# Antibody variants against an acyl carrier protein

The target is an acyl carrier protein from Aerococcaceae: MNTFETVQKLIVDKFGVTKEDVTPQMTFDDLGADSLDVVEFVMEVEDQFGIEFEDDRIESLNNIQDAVAYIDELKGQ

The starting antibody Fv, numbered sequentially along each chain, is: VH: QVQLVQSGAEVKKPGASVKVSCKAFGYTSSRRLIHWVRQAPGQGLEWVGMIYLGFGLAKYAQKFQGRVTMTRDTSISTAYMELSRLRSDDTAVYYCARPHNKGVSQALAVWGQGTMVTVSS VL: DIQMTQSPSSVSASVGDRVTIACRASQDISNLLNWYQQRPGKAPQLLIYAADNLQSGVPSRFSGSGSGTDFTLTINSLQPEDFATYYCQQGHGYTFTFGGGTKLEIK

Predicted starting complex, target first:
Amino acid sequence: MNTFETVQKLIVDKFGVTKEDVTPQMTFDDLGADSLDVVEFVMEVEDQFGIEFEDDRIESLNNIQDAVAYIDELKGQ
Amino acid sequence: QVQLVQSGAEVKKPGASVKVSCKAFGYTSSRRLIHWVRQAPGQGLEWVGMIYLGFGLAKYAQKFQGRVTMTRDTSISTAYMELSRLRSDDTAVYYCARPHNKGVSQALAVWGQGTMVTVSS
Amino acid sequence: DIQMTQSPSSVSASVGDRVTIACRASQDISNLLNWYQQRPGKAPQLLIYAADNLQSGVPSRFSGSGSGTDFTLTINSLQPEDFATYYCQQGHGYTFTFGGGTKLEIK
Repeated sequence: MNTFETVQKLIVDKFGVTKEDVTPQMTFDDLGADSLDVVEFVMEVEDQFGIEFEDDRIESLNNIQDAVAYIDELKGQ
Repeated sequence: QVQLVQSGAEVKKPGASVKVSCKAFGYTSSRRLIHWVRQAPGQGLEWVGMIYLGFGLAKYAQKFQGRVTMTRDTSISTAYMELSRLRSDDTAVYYCARPHNKGVSQALAVWGQGTMVTVSS
Repeated sequence: DIQMTQSPSSVSASVGDRVTIACRASQDISNLLNWYQQRPGKAPQLLIYAADNLQSGVPSRFSGSGSGTDFTLTINSLQPEDFATYYCQQGHGYTFTFGGGTKLEIK
């Protein structure tokens, strides 16, 4: 699975939405996520991909595409 | 290696509050969570809650909701747990702990030495 | 809340014995189950994380197994330092619960 598809699965599992609901432009506000929900999601992503997000970068994430792009950036390191 | 050092024992009267500190020392990875776990004399372990250090966001066990506040001061690498309206069944050793750096299991890999809080008339 | 049931609550054994401790979750927790050892007067210490992964520095005589709802901790060839209380803990959803503990006593 590519990065987006893996993230999509984690979003489905965490927030109980359908796969079809998860689009690159979807925001965490669209998911009804509070700040702790986002932090929990990030920690699941970190575990799944073997990476570590910086706190400032977490604060700047707006939508799913931002998360996917940052994950790919960290994987390339 | 990482060490967590907690503040000293406290003796309190019912109705009072206590604030326990937990300071991190030594080499650390970029870990983001501190958990608090208590153990009454002769009893098992009980999760109190956790704090995400980067943003100061906390989550509490339902039993403690409304009586516990978890905070931190990142400038001195210290987390705090404050428990209010103390009663005799709050007498316990209170531990802080950090999760393992890897794995969604949230295993508590590093523990403080514990802080005895005694609530008695 | 996910309930964790540990059995037995105590076990009496001799040095050199094999001991098995069970932990059952009230719902499927995948492999998100951790084991701790606690000696009297000491903080707990992590033994096994994510069901079957040995924490760094823990002797290989300790092993964990299971997934879903049923998990076991096995101690092969007990040593004098293994007489302690053992706890399981679930980490599903970042709201933790511990089993009631198993006290392992010298026979």

All structures and binding outcomes here are computed estimates, and none has been measured.

Step 1. The edit light Y94R, in CDR-L3, is predicted to be severely damaging. In the starting design, the tyrosine lies against E40 and M43 on a target helix. Arginine might seem a good partner for the glutamate, but the variant cannot be placed on the target with confidence, so its contacts are unknown. A positive charge is probably no substitute for the ring's broad packing surface. The starting design remains the running best.

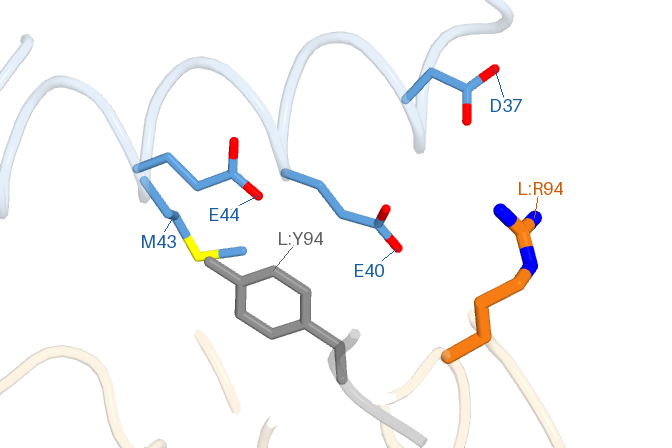
Light Y94R is laid onto the earlier pose, with the old side chain gray, the new one orange and target D37, E40, M43 and E44 blue. The close-ups each come from a single predicted structure, whose polar contacts are dashed; a bond that most other predictions lack is treated as absent in the text.

Step 2. Heavy F55R, in CDR-H2, is also predicted to do severe damage and is not kept. The phenylalanine rests on target V39, D55, I58 and E59, whereas the arginine variant has no reliable pose. Although the patch includes acidic residues, the result suggests that covering its nonpolar valine and isoleucine matters more than matching its charge.

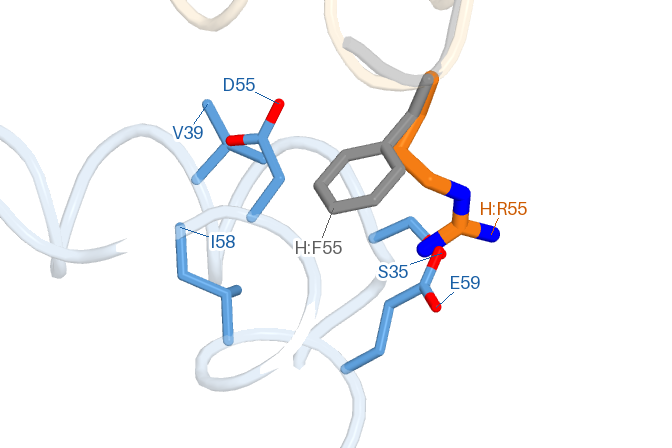
Heavy F55R is laid onto the earlier pose beside target S35, V39, D55, I58 and E59.

Step 3. Heavy G54H, in CDR-H2, is predicted to be advantageous and becomes part of the running best. Glycine only grazes target D55, while histidine packs against it and forms a hydrogen bond. In CDR-H3, heavy S105 gains backbone and side-chain hydrogen bonds to target D47, and heavy V104 stops packing on that residue. The benefit could come from the histidine's own contact, from this more distant adjustment, or from both.

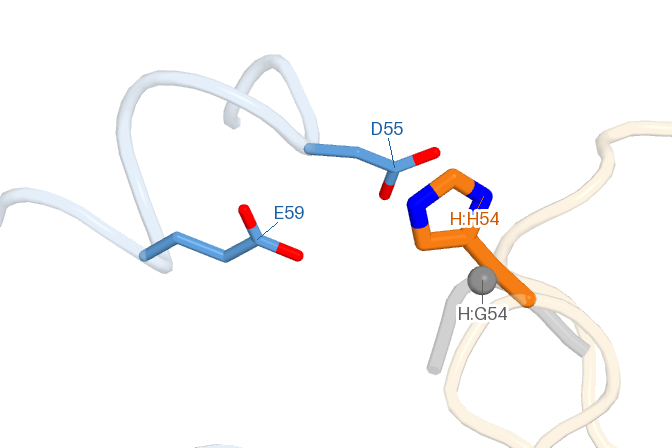
Heavy G54H is shown with target D55 and E59.

Step 4. For light Y94H, the prediction is severely damaging, so the tyrosine stays. In the running best it spans target E40, M43 and E44, but with histidine no dependable arrangement emerges. Histidine keeps an aromatic ring, though a smaller and more polar one, which suggests that aromatic character alone is not enough for this helical surface.

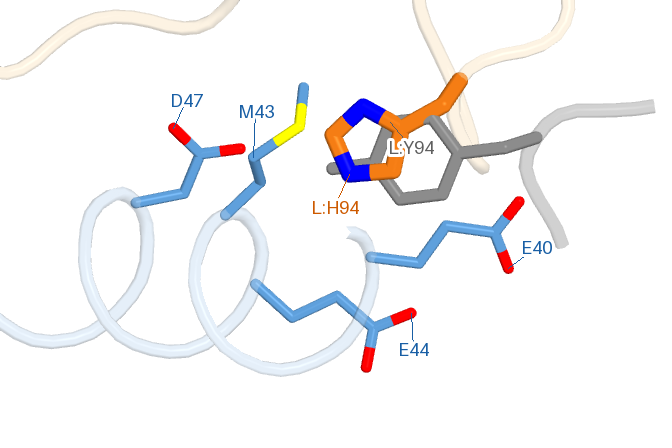
Light Y94H appears beside target E40, M43, E44 and D47.

Step 5. Heavy G103R, in CDR-H3, is predicted to be damaging and is set aside. Glycine hydrogen-bonds to target D47 through its backbone, and arginine keeps that bond without adding a salt bridge. The contacts do not explain the decline. One possibility is that the loop loses the conformational freedom of glycine and gains nothing in return.

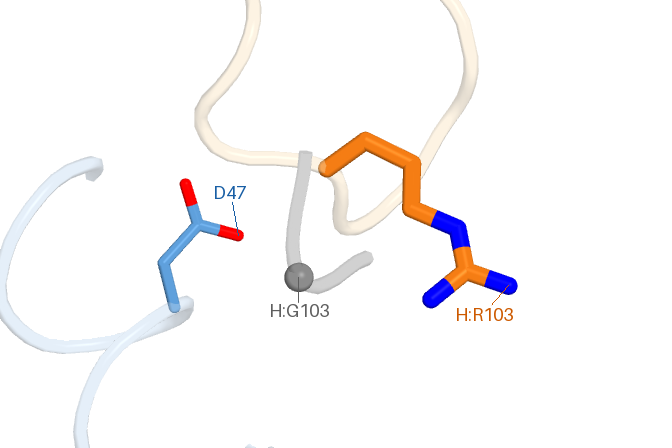
Heavy G103R is shown next to target D47.

Step 6. Severe damage is predicted for light Y94K, leaving the running best unchanged. The tyrosine's packing on target E40, M43 and E44 gives way to a complex too uncertain to interpret. Lysine complements the glutamates in charge, but its thin, flexible chain is presumably a poor cover for the methionine.

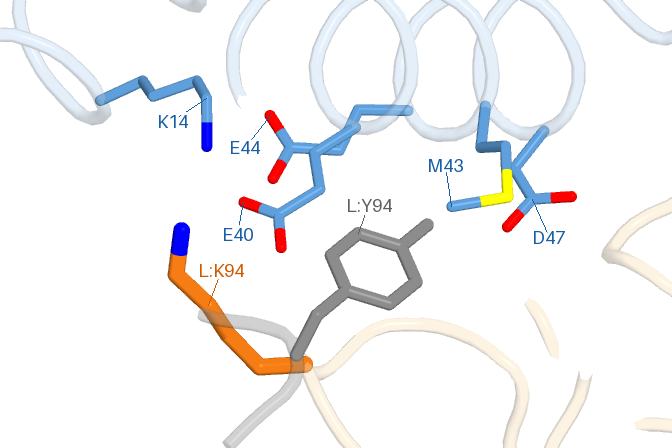
Light Y94K is drawn with target K14, E40, M43, E44 and D47.

Step 7. Light G93P, in CDR-L3, is predicted to be strongly damaging, and glycine is retained. Locally, a faint contact with target E40 becomes a faint contact with E44. The larger change is at heavy R31, which loses salt bridges to target E46 and D55 and a hydrogen bond to the backbone of target F53, although heavy H54 gains a hydrogen bond to target E59. Proline restricts the backbone and may alter how the whole antibody sits.

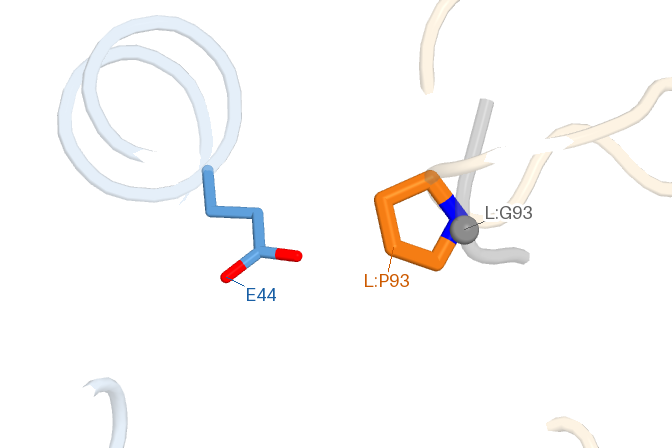
Light G93P is shown near target E44, with the old binder laid onto the new pose.

Step 8. Heavy N101G, in CDR-H3, is predicted to be advantageous and joins heavy G54H in the running best. Neither asparagine nor glycine holds a steady contact with the target. Elsewhere, heavy R32 gains a salt bridge to target D55, while heavy R31 loses its hydrogen bond to the backbone of target F53. The effect therefore appears indirect: removing the side chain may let the loop and its neighbours settle more favorably.

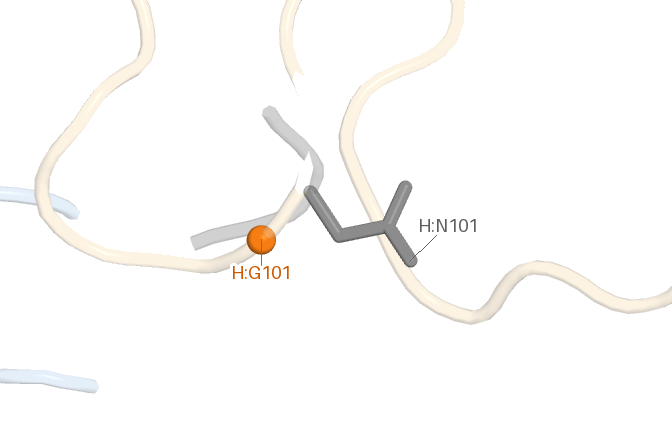
Heavy N101G is shown with no target residue close enough to be drawn.

Step 9. Light Y94Q is predicted to be highly damaging and is not carried forward. Tyrosine still packs against target E40, M43 and E44 in the new running best, while the glutamine variant finds no convincing placement. An amide offers hydrogen bonding, as the tyrosine hydroxyl does, but this apparently cannot make up for the missing ring.

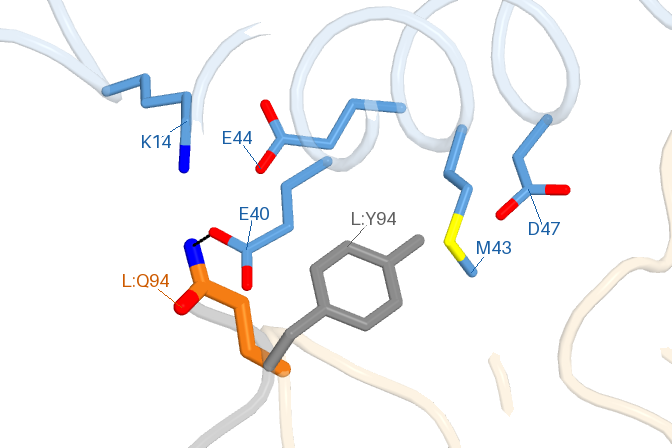
Light Y94Q appears with target K14, E40, M43, E44 and D47.

Step 10. Light Y94K, now made alongside heavy G101, is again predicted to be severely damaging and is rejected. As in step 6, no trustworthy contacts replace those of tyrosine with target E40, M43 and E44. The change in CDR-H3 does not seem to relieve the dependence on this light-chain residue.

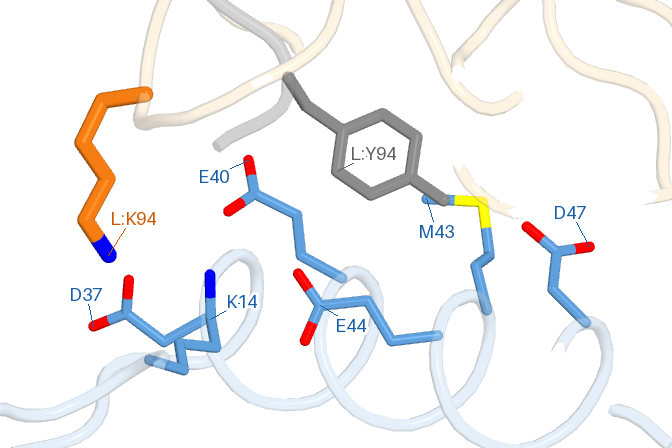
Light Y94K is laid onto the earlier pose among target K14, D37, E40, M43, E44 and D47.

Step 11. The edit heavy L57I, in CDR-H2, is predicted to be strongly damaging, so leucine stays. Both isomers pack against target S35 and L36. The variant even adds hydrogen bonds from heavy H54 to target E59 and from light Y94 to target D47, so the contacts do not account for the loss. Isoleucine branches closer to the backbone, which may fit the loop or the target surface less well.

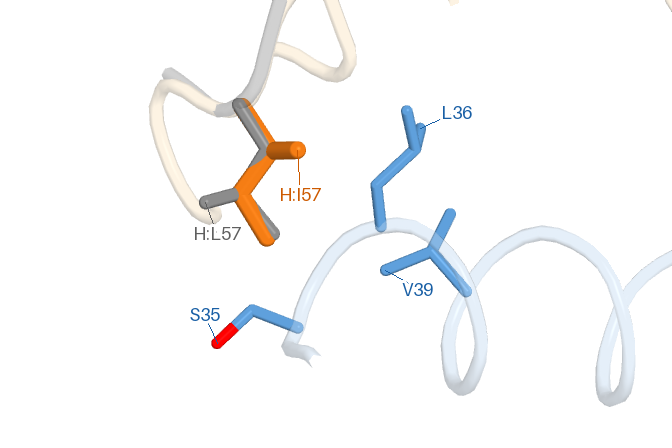
Heavy L57I is shown against target S35, L36 and V39.

Step 12. With heavy F55H, the predicted effect is severely damaging, and the running best stands. Phenylalanine covers target V39, D55, I58 and E59, whereas histidine only brushes V39 and E59. Together with step 2, this suggests that the site needs a large nonpolar face that reaches both the valine and the isoleucine.

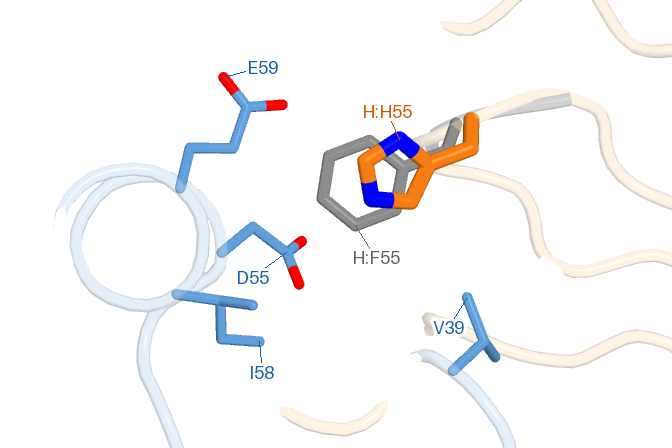
Heavy F55H is drawn with target V39, D55, I58 and E59.

Step 13. Light Y94R, repeated with heavy H54 and G101 present, is predicted to be highly damaging and is dropped. The edit removes the ring that lies on target E40, M43 and E44, and the resulting pose is again unresolved. The agreement with step 1 points to the substitution itself as the likely cause.

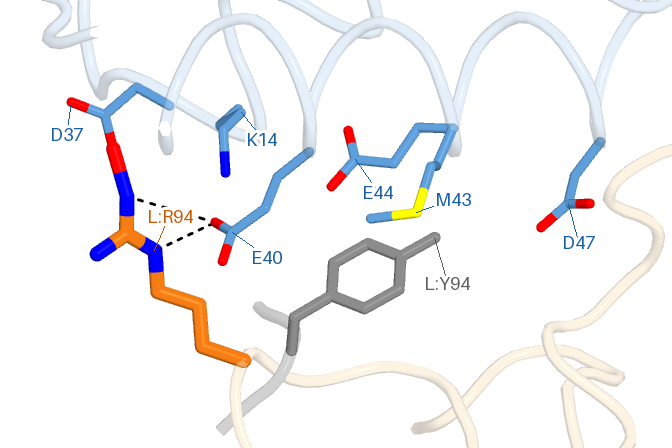
Light Y94R appears among target K14, D37, E40, M43, E44 and D47.

Step 14. Heavy G103R is predicted to be severely damaging on this running best, and glycine is kept. Unlike in step 5, the position loses its backbone hydrogen bond to target D47, and the arginine rests on target G50 instead. Heavy S105 also loses its backbone bond to D47, while light Y94 gains a hydrogen bond to that aspartate and leaves target E44. The loop's disturbed hold on D47 may explain why the penalty is larger this time.

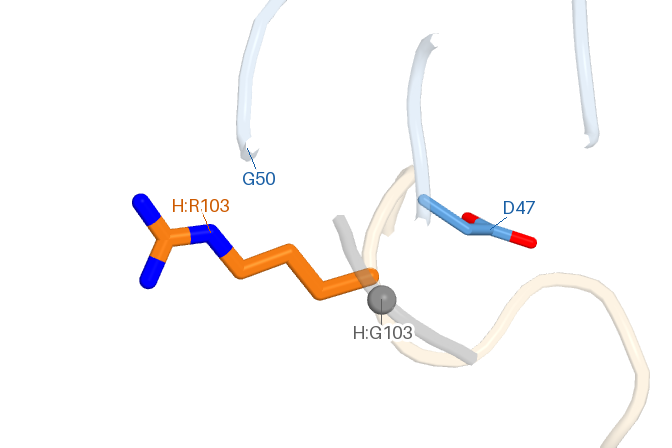
Heavy G103R is shown with target D47 and G50.

Step 15. Light Y94N is predicted to be strongly damaging and is not adopted. Asparagine packs on target E40 and hydrogen-bonds to its backbone, but lacks the tyrosine's packing on M43 and E44. Heavy K59 also loses its packing on target L36, and heavy G103 its backbone bond to target D47, while heavy H54 gains a hydrogen bond to target E59. The added polar contacts seem a poor exchange for broad coverage of the helix.

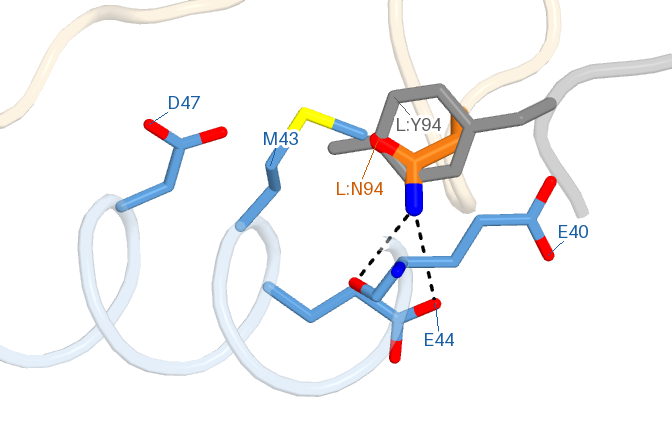
Light Y94N is drawn beside target E40, M43, E44 and D47.

Step 16. Heavy H54G, which reverses step 3, is predicted to be advantageous and is carried forward. By now the histidine packs on target D55 without its earlier hydrogen bond, and glycine makes only glancing contact there. In exchange, heavy Y52 gains packing on D55 and heavy M50 on target L36, although heavy K102 loses its packing on target I51. Histidine is thus favored with heavy N101 and glycine with heavy G101, which suggests that the value of this side chain depends on how the other loops sit.

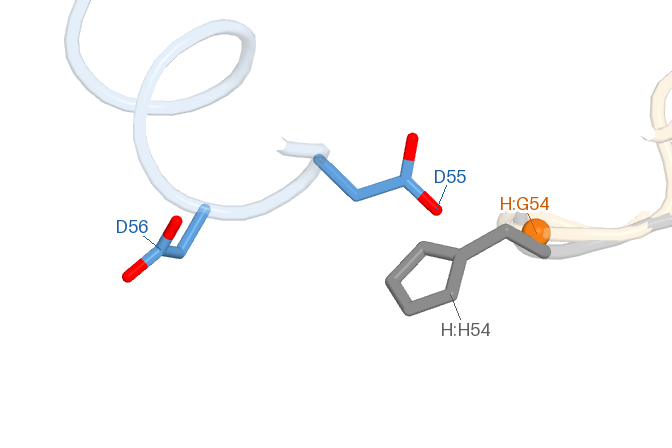
Heavy H54G is shown with target D55 and D56.

The overall best is the design from step 16, which differs from the start only by heavy N101G. That edit is predicted to be highly advantageous relative to the starting design, and the interface is modelled with moderate confidence. The sequence is: VH: QVQLVQSGAEVKKPGASVKVSCKAFGYTSSRRLIHWVRQAPGQGLEWVGMIYLGFGLAKYAQKFQGRVTMTRDTSISTAYMELSRLRSDDTAVYYCARPHGKGVSQALAVWGQGTMVTVSS VL: DIQMTQSPSSVSASVGDRVTIACRASQDISNLLNWYQQRPGKAPQLLIYAADNLQSGVPSRFSGSGSGTDFTLTINSLQPEDFATYYCQQGHGYTFTFGGGTKLEIK

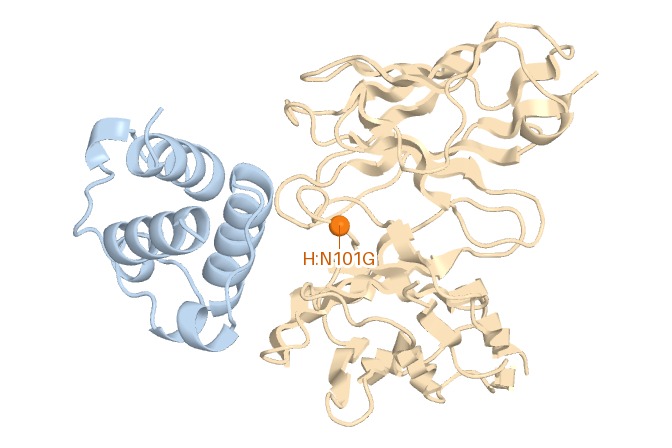
The whole final complex shows the target in pale blue and the binder in pale orange, with the heavy N101G position as orange spheres.

Against this acidic target, the predictions favor large aromatic side chains over the nonpolar parts of its helices. Light position 94 calls for tyrosine across target E40, M43 and E44, and heavy position 55 for phenylalanine over V39, I58 and their acidic neighbours. Heavy position 57 favors leucine against target S35 and L36. Heavy L33, M50 and Y52 extend the modelled packing around target L36, V39 and M43, though no edit tests them.

Polar contacts complete the predicted interface. Heavy R31, R32 and K59, also unedited, form salt bridges with target E46, D55 and E40 respectively, and heavy V104 and S105 hydrogen-bond to target D47. Glycine is favored over the alternatives tried at heavy 101, heavy 103 and light 93, probably for reasons of loop shape, and at heavy 54 once heavy G101 is present. The predictions argue against trading light Y94 or heavy F55 for a positive charge or a smaller polar group, and against isoleucine at heavy 57, arginine at heavy 103 and proline at light 93.